The target was an HTH merR-type domain-containing protein, possibly just one domain of it, with the sequence: MNKKATEKDKILTIGELAEVSGVRHTTLKYYTELGILSFSQEGERLTRKYKEEETLDRLEKIKELKGKRLTIKEIVEYFNNSSNEG

The starting design was a 93-residue minibinder: QSWIERLEKLHNMLEKAEDKIEELIKKRANKKQRKEVKKIVDDIIENLWDWFLKGEEEYLKDVLELMEELRSKGYEDVYEVLKDLLEEVIELR

A model of the two together, with the target as the first chain:
Amino acid sequence: MNKKATEKDKILTIGELAEVSGVRHTTLKYYTELGILSFSQEGERLTRKYKEEETLDRLEKIKELKGKRLTIKEIVEYFNNSSNEG
Amino acid sequence: QSWIERLEKLHNMLEKAEDKIEELIKKRANKKQRKEVKKIVDDIIENLWDWFLKGEEEYLKDVLELMEELRSKGYEDVYEVLKDLLEEVIELR
């Protein structure tokens, strides 16, 4: 059973994500530019938005891989190789 | 240098500077000053990221203005860390 409590995932800005996750804003921006955090934009220059549960799960996975001493390049490759399953 | 390597170098430079600044901020007893410095530093780092990624001159101008604000408010130790950081980021770009 999925533990989601609502039909709609909570949507966060990068600043809100930093507060909830405890990860520095600059690190979240770095992960976003690497392509390992998913986001949506409502327009070409509009604020990037992040799904709270999905992104926190991704951040925990990144933390796990760093704990296994993968380099950032290896982490990027990990998600690229497994992106079909999410 | 690959894009990933360049972003990693930038991120490492930023983390290192932020660590140094957090140590300097902790030496200040005034909580309002610590919040003020952190807000200004966060704005500087965000503009520096945007300048590195996009190259638009206005981001660099904002970095310089915010750095001068730190100096004028007496946060010279923080200013010097950011000056060194800026020089490194310019060279990386």

The site centred on a helical stretch of the target containing T26, T27, K29, Y30, E33 and L34, flanked by the loop residue R24 and the helical residue I72. Binder helix 1 ran from L34 and I72 to R24, while helix 2 met T26, K29, Y30 and E33. Every structure and outcome here was computed by a model, and none was measured in an assay. Each step mutated the binder and was compared with the working design, the best so far.

Step 1 made E8I and E22R in helix 1, where E8 had rested on target I72 and E22 had formed a salt bridge with target R24. Predicted affinity decreased. I8 reached target Y30, I72 and K73, but R22 put a positive charge beside R24, and that repulsion may have outweighed the added packing.

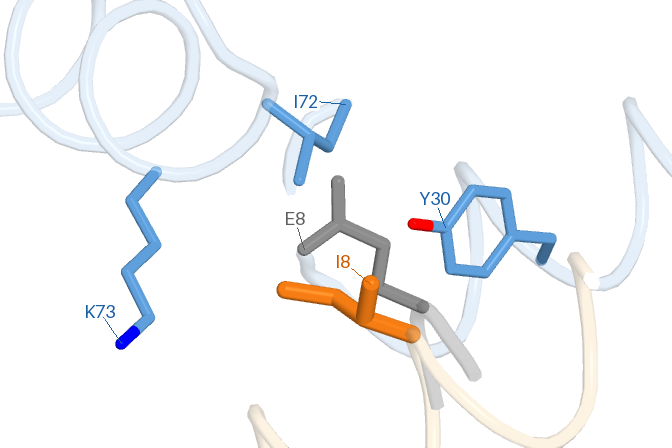
E8I beside target Y30, I72 and K73, with the old side chain gray, the new one orange and target residues blue. Here and below, any dashes link polar atoms that lie close in one sampled model; some don't hold up in repeat predictions, and the text doesn't count them.

Step 2 paired L7M with D42N. L7, in helix 1, had packed against target Y30, E33 and L34, while D42, in helix 2, had no stable contact. Predicted affinity held steady, and neither mutation was kept. M7 retained all three partners, suggesting that a flexible hydrophobic chain could replace leucine. N42 only grazed target H25.

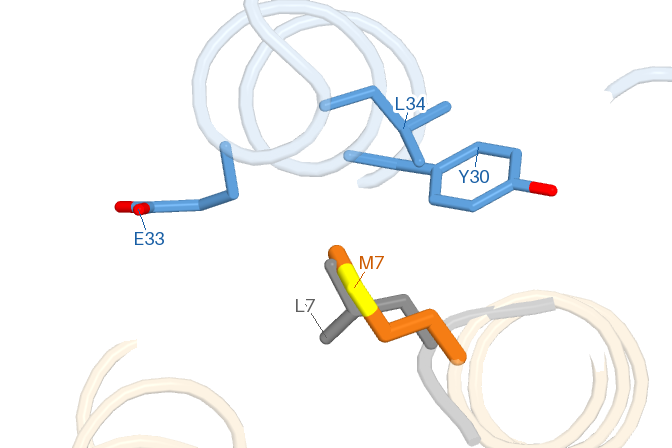
L7M with target Y30, E33 and L34.

In step 3, L7A and E8N changed the neighbours that lay on target Y30, E33, L34 and I72. The result was a decrease in predicted affinity. N8 kept I72 and hydrogen-bonded to Y30, but A7 hardly reached Y30, probably being too small to fill leucine's place.

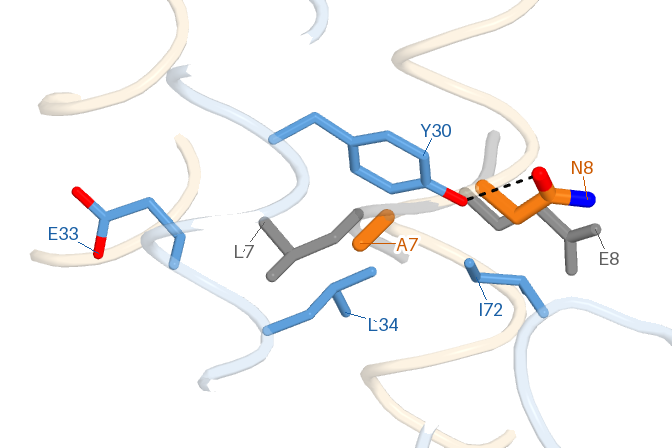
L7A and E8N with target Y30, E33, L34 and I72.

Step 4 combined L7I, on the same Y30 patch, with E15P, at a helix 1 position that had brushed target R24 and T27. Predicted affinity decreased sharply. I7 kept leucine's partners, but binder H11 lost its hydrogen bond to target T27 and binder E22 its salt bridge. Proline lacks the backbone NH that a helix needs, so it may have distorted helix 1.

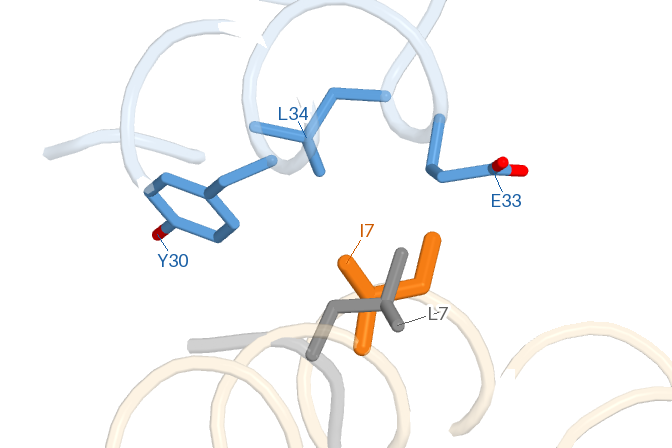
L7I with target Y30, E33 and L34.

Step 5 introduced H11K and W49T. H11, in helix 1, had hydrogen-bonded to target T27 and lain against T27 and Y30. W49, in helix 2, had hydrogen-bonded to target T26 and covered K29 and Y30. Predicted affinity went down. K11 retained only Y30 and T49 only K29, so the cost probably came from losing rings that both packed and hydrogen-bonded.

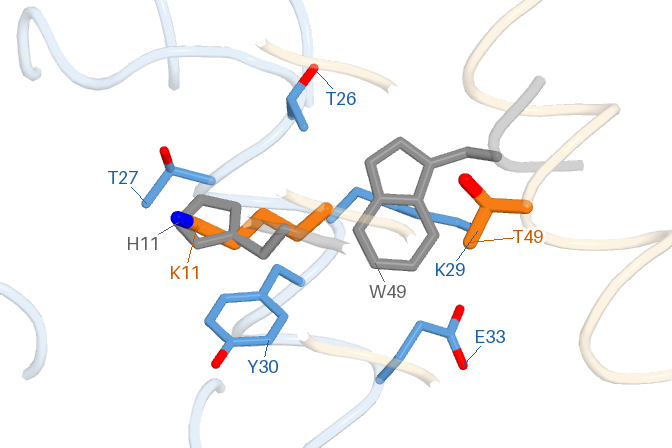
H11K and W49T with target T26, T27, K29, Y30 and E33.

W3L and I40K made up step 6. W3, in helix 1, had skimmed target E33, and I40, in helix 2, had no lasting contact. Predicted affinity was essentially unchanged, and the pair was set aside. Neither new residue engaged the target, consistent with peripheral positions.

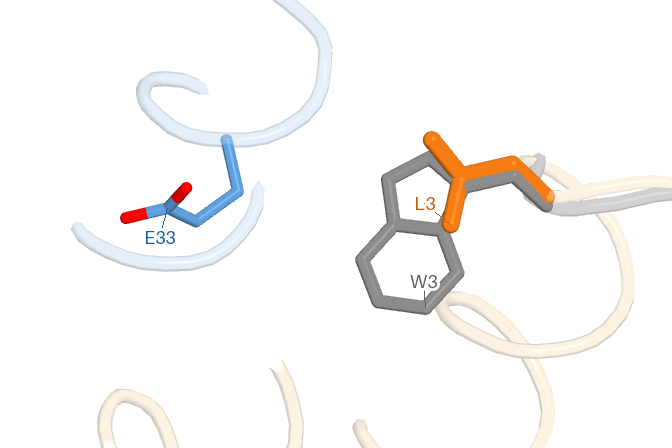
W3L with target E33.

Step 7 put L7D and E8L at the positions facing target Y30, E33, L34 and I72. A large decrease in predicted affinity followed. The model could not place the binder reliably, leaving no contacts to interpret. Aspartate would plausibly be unwelcome on a largely hydrophobic patch beside acidic E33.

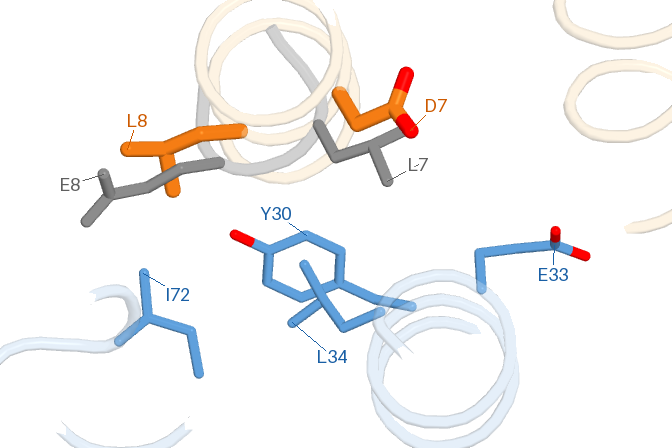
L7D and E8L with target Y30, E33, L34 and I72.

Step 8 made H11M and E18N in helix 1. H11 had contacted target T27 and Y30, and E18 had lain along target R24 in a salt bridge. Predicted affinity decreased steeply. M11 still packed but lost the T27 hydrogen bond, while N18 left R24 and only grazed target T26. Binder W49 also lost its hydrogen bond. These polar losses probably mattered together.

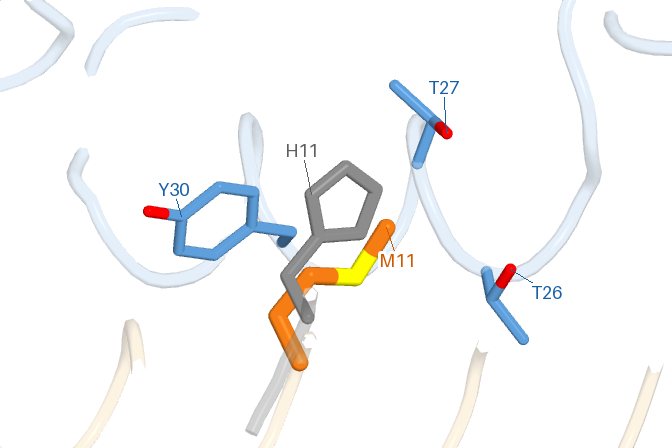
H11M with target T26, T27 and Y30.

In step 9, I4A and E8H replaced helix 1 residues resting on target L34 and I72, respectively. Predicted affinity fell a long way. A4 made only glancing contact with target Y30 and L34, and H8 exchanged I72 for a hydrogen bond to Y30, apparently poor compensation for the lost hydrophobic packing.

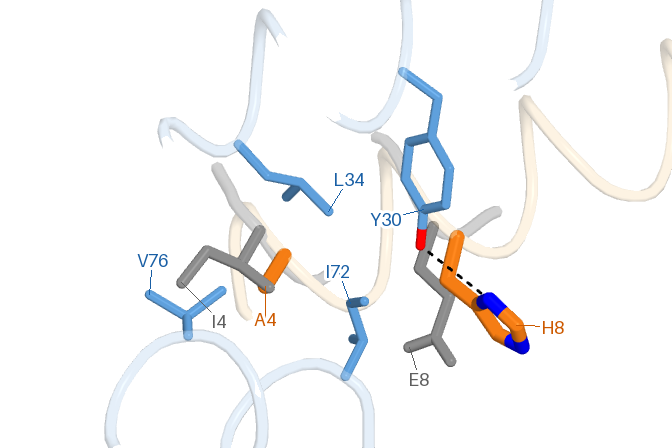
I4A and E8H with target Y30, L34, I72 and V76.

Step 10 joined L7I, on the Y30 patch, to L53Y, where helix 2 leaned on target E33. The decrease in predicted affinity was large. Y53 stayed on E33, but I7 lost it, and binder H11 lost its bond to target T27. Branched isoleucine or bulky tyrosine may have shifted the helices.

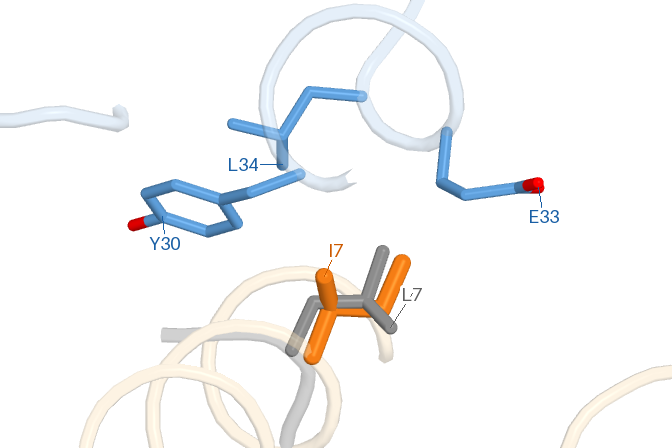
L7I with target Y30, E33 and L34.

Step 11 brought together I4M and E15P. I4 had sat on target L34, with E15 at the fringe of target R24 and T27. Predicted affinity decreased greatly. M4 added target K73 and P15 packed on R24, yet binder L7, E8 and E22 each lost a contact, again consistent with proline disturbing the helix.

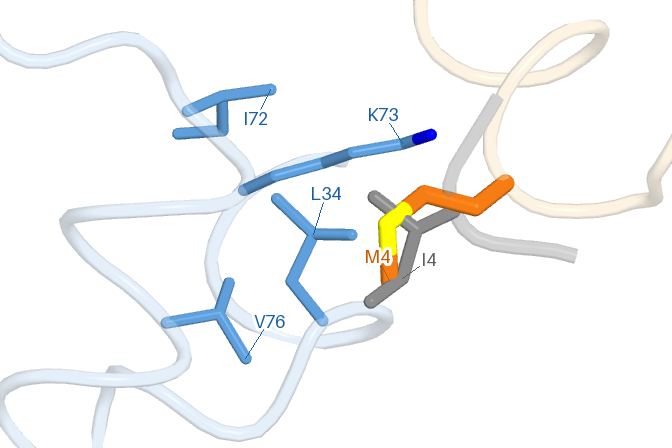
I4M with target L34, I72, K73 and V76.

Step 12 made E15K and E18K. E15 had been loosely near target R24, and E18 salt-bridged to it. Predicted affinity dropped heavily, and no dependable binding arrangement emerged. Two lysines facing an arginine would be expected to turn attraction into repulsion.

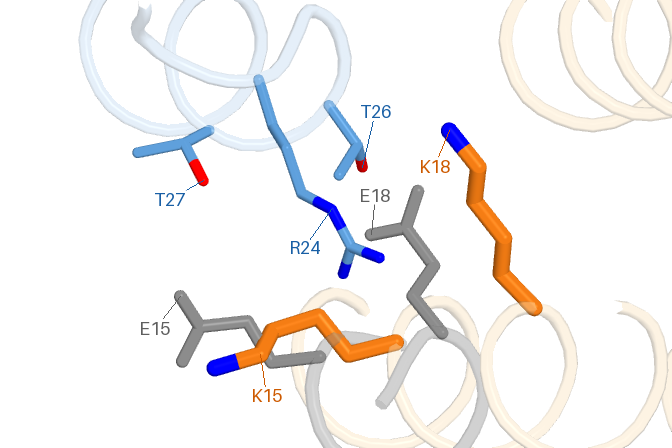
E15K and E18K with target R24, T26 and T27.

Step 13 made L14I and E15N in helix 1, where L14 had just reached target T26 and E15 had brushed target R24 and T27. Predicted affinity increased, and this became the working design. Binder I14 settled against T26, and N15 hydrogen-bonded to R24, including a backbone bond. Two loose contacts became firm, though neither mutation was tested alone.

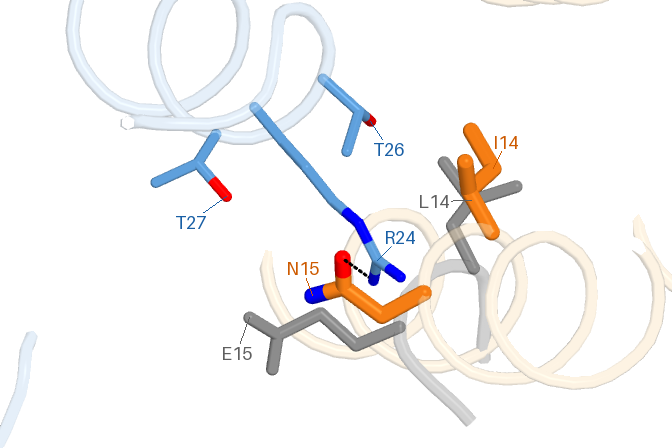
L14I and E15N with target R24, T26 and T27.

L7E and E18D came in step 14, changing the leucine on target Y30, E33 and L34 and a glutamate paired with target R24. Predicted affinity was lower. D18 preserved the salt bridge, but E7 scarcely met its three partners, and binder I4 lost L34. A charge on this hydrophobic patch was the likelier cause.

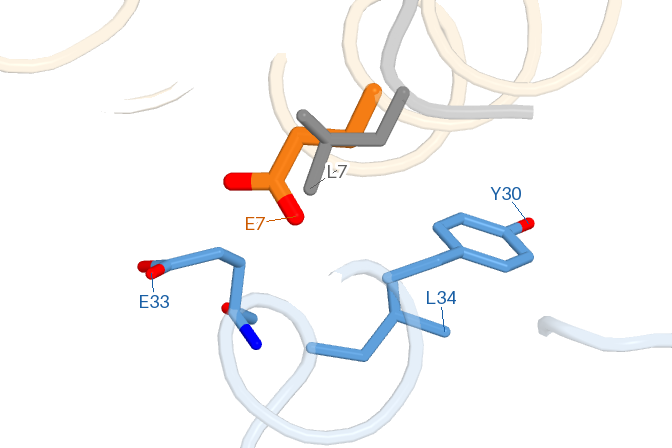
L7E with target Y30, E33 and L34.

Step 15 combined E22A with I45R. E22 had salt-bridged to target R24, and I45, in helix 2, had grazed target T26. Predicted affinity declined. The binder's new R45 hydrogen-bonded to target H25 and packed on T26, but A22 made no stable contact and binder E18 stopped packing on R24. A weaker hold on R24 or the added positive charge may have been responsible.

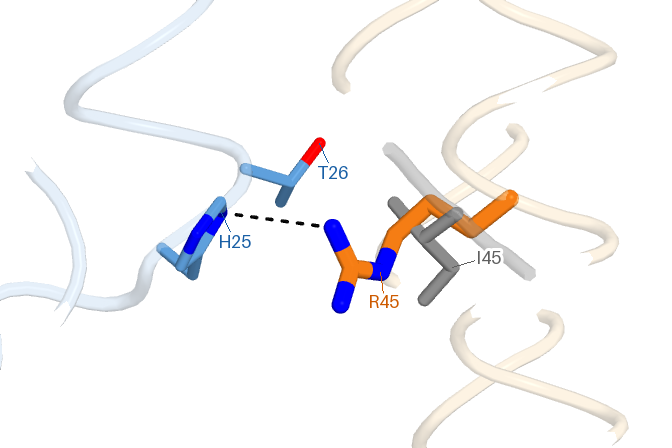
I45R with target H25 and T26.

In step 16, I14R and L53M replaced the binder residues lying on target T26 and E33, respectively. Predicted affinity decreased substantially. R14 hydrogen-bonded to the T26 backbone, but binder H11 lost its T26 contact and T27 bond, and M53 almost left E33. The long arginine may have crowded the histidine.

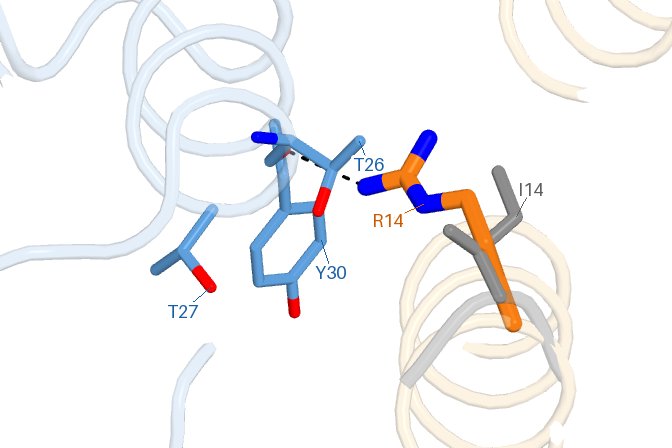
I14R with target T26, T27 and Y30.

Step 17 made N15M and I45N. N15 had hydrogen-bonded to target R24, and I45 had lightly touched target T26. Predicted affinity rose, and both mutations entered the working design. M15 kept the backbone bond and packed along R24, while N45 had no stable contact. Binder E46 gained target H25 and K29, although E22 lost its salt bridge. Methionine may have suited the arginine's nonpolar stem, or helix 2 may have seated better.

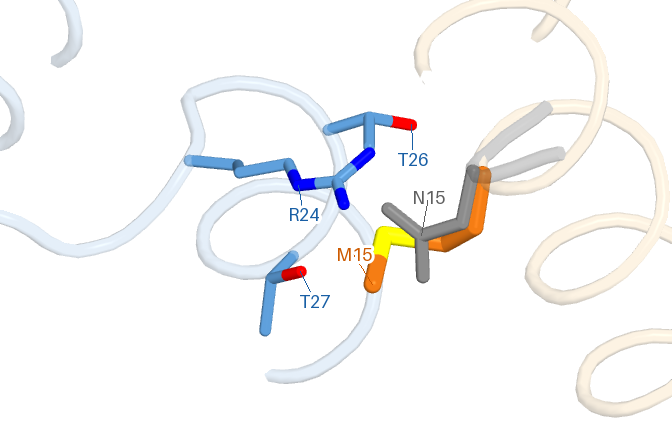
N15M with target R24, T26 and T27.

Step 18 paired L7I with H11N. L7 had covered target Y30, E33 and L34, and H11 had packed on target T26, T27 and Y30 while hydrogen-bonding to T27. Predicted affinity decreased. N11 bonded to both threonines but no longer packed on T27, and I7 lost E33. The extra hydrogen bond apparently could not offset poorer packing.

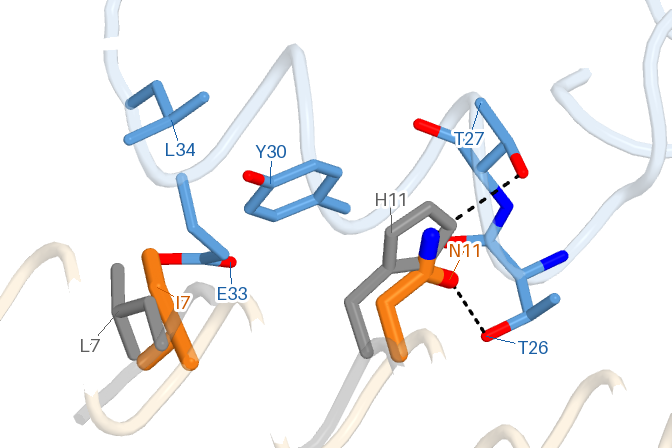
L7I and H11N with target T26, T27, Y30, E33 and L34.

Step 19 applied L7M and D42N to the current working design, where L7 lay on target Y30, E33 and L34 and D42 now touched target H25. Predicted affinity stayed about level, so neither was adopted. Both new residues kept the same partners, as might be expected of conservative substitutions.

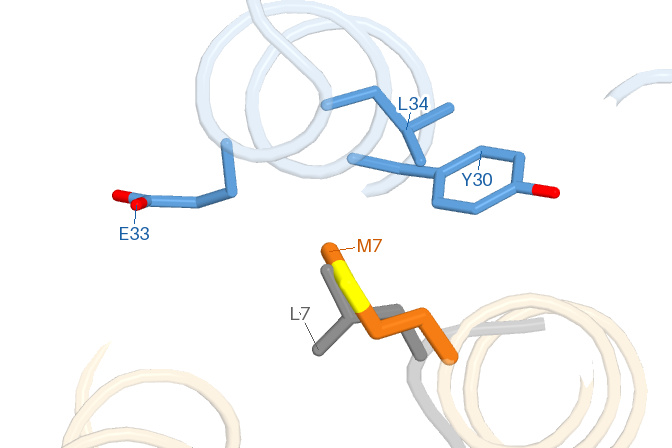
L7M with target Y30, E33 and L34.

The best design overall came from step 17 and differed from the start by L14I, E15M and I45N. Its interface was confidently modelled and its predicted affinity was far higher. Its sequence was: QSWIERLEKLHNMIMKAEDKIEELIKKRANKKQRKEVKKIVDDINENLWDWFLKGEEEYLKDVLELMEELRSKGYEDVYEVLKDLLEEVIELR

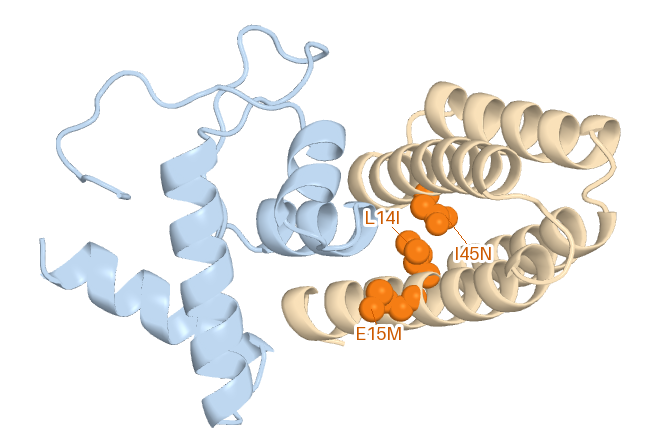
The whole final complex, with the target pale blue, the binder pale orange and side chains that differ from the start as orange spheres.

Since mutations came in pairs, preferences at single positions remained inferences. The predictions favored hydrophobic bulk at binder positions 4 and 7, with isoleucine on target L34, K73 and V76 and leucine or methionine on target Y30, E33 and L34. In the centre they favored binder H11 and W49, rings that packed around target Y30 and hydrogen-bonded to T27 and T26, supported by binder I14 on T26 and L53 on E33. Target R24 was best served by binder M15 alongside acidic E18 and D19, and target K29 by binder E46 and D50. Binder E8 rested on target I72, and position 45 needed no direct contact.

The predictions disfavored designs with alanine at binder position 4 or 7, an acid or isoleucine at 7, proline at 15, arginine at 14, a replacement for H11, or positive charges facing target R24. New hydrogen bonds generally did not raise predicted affinity when existing packing was lost.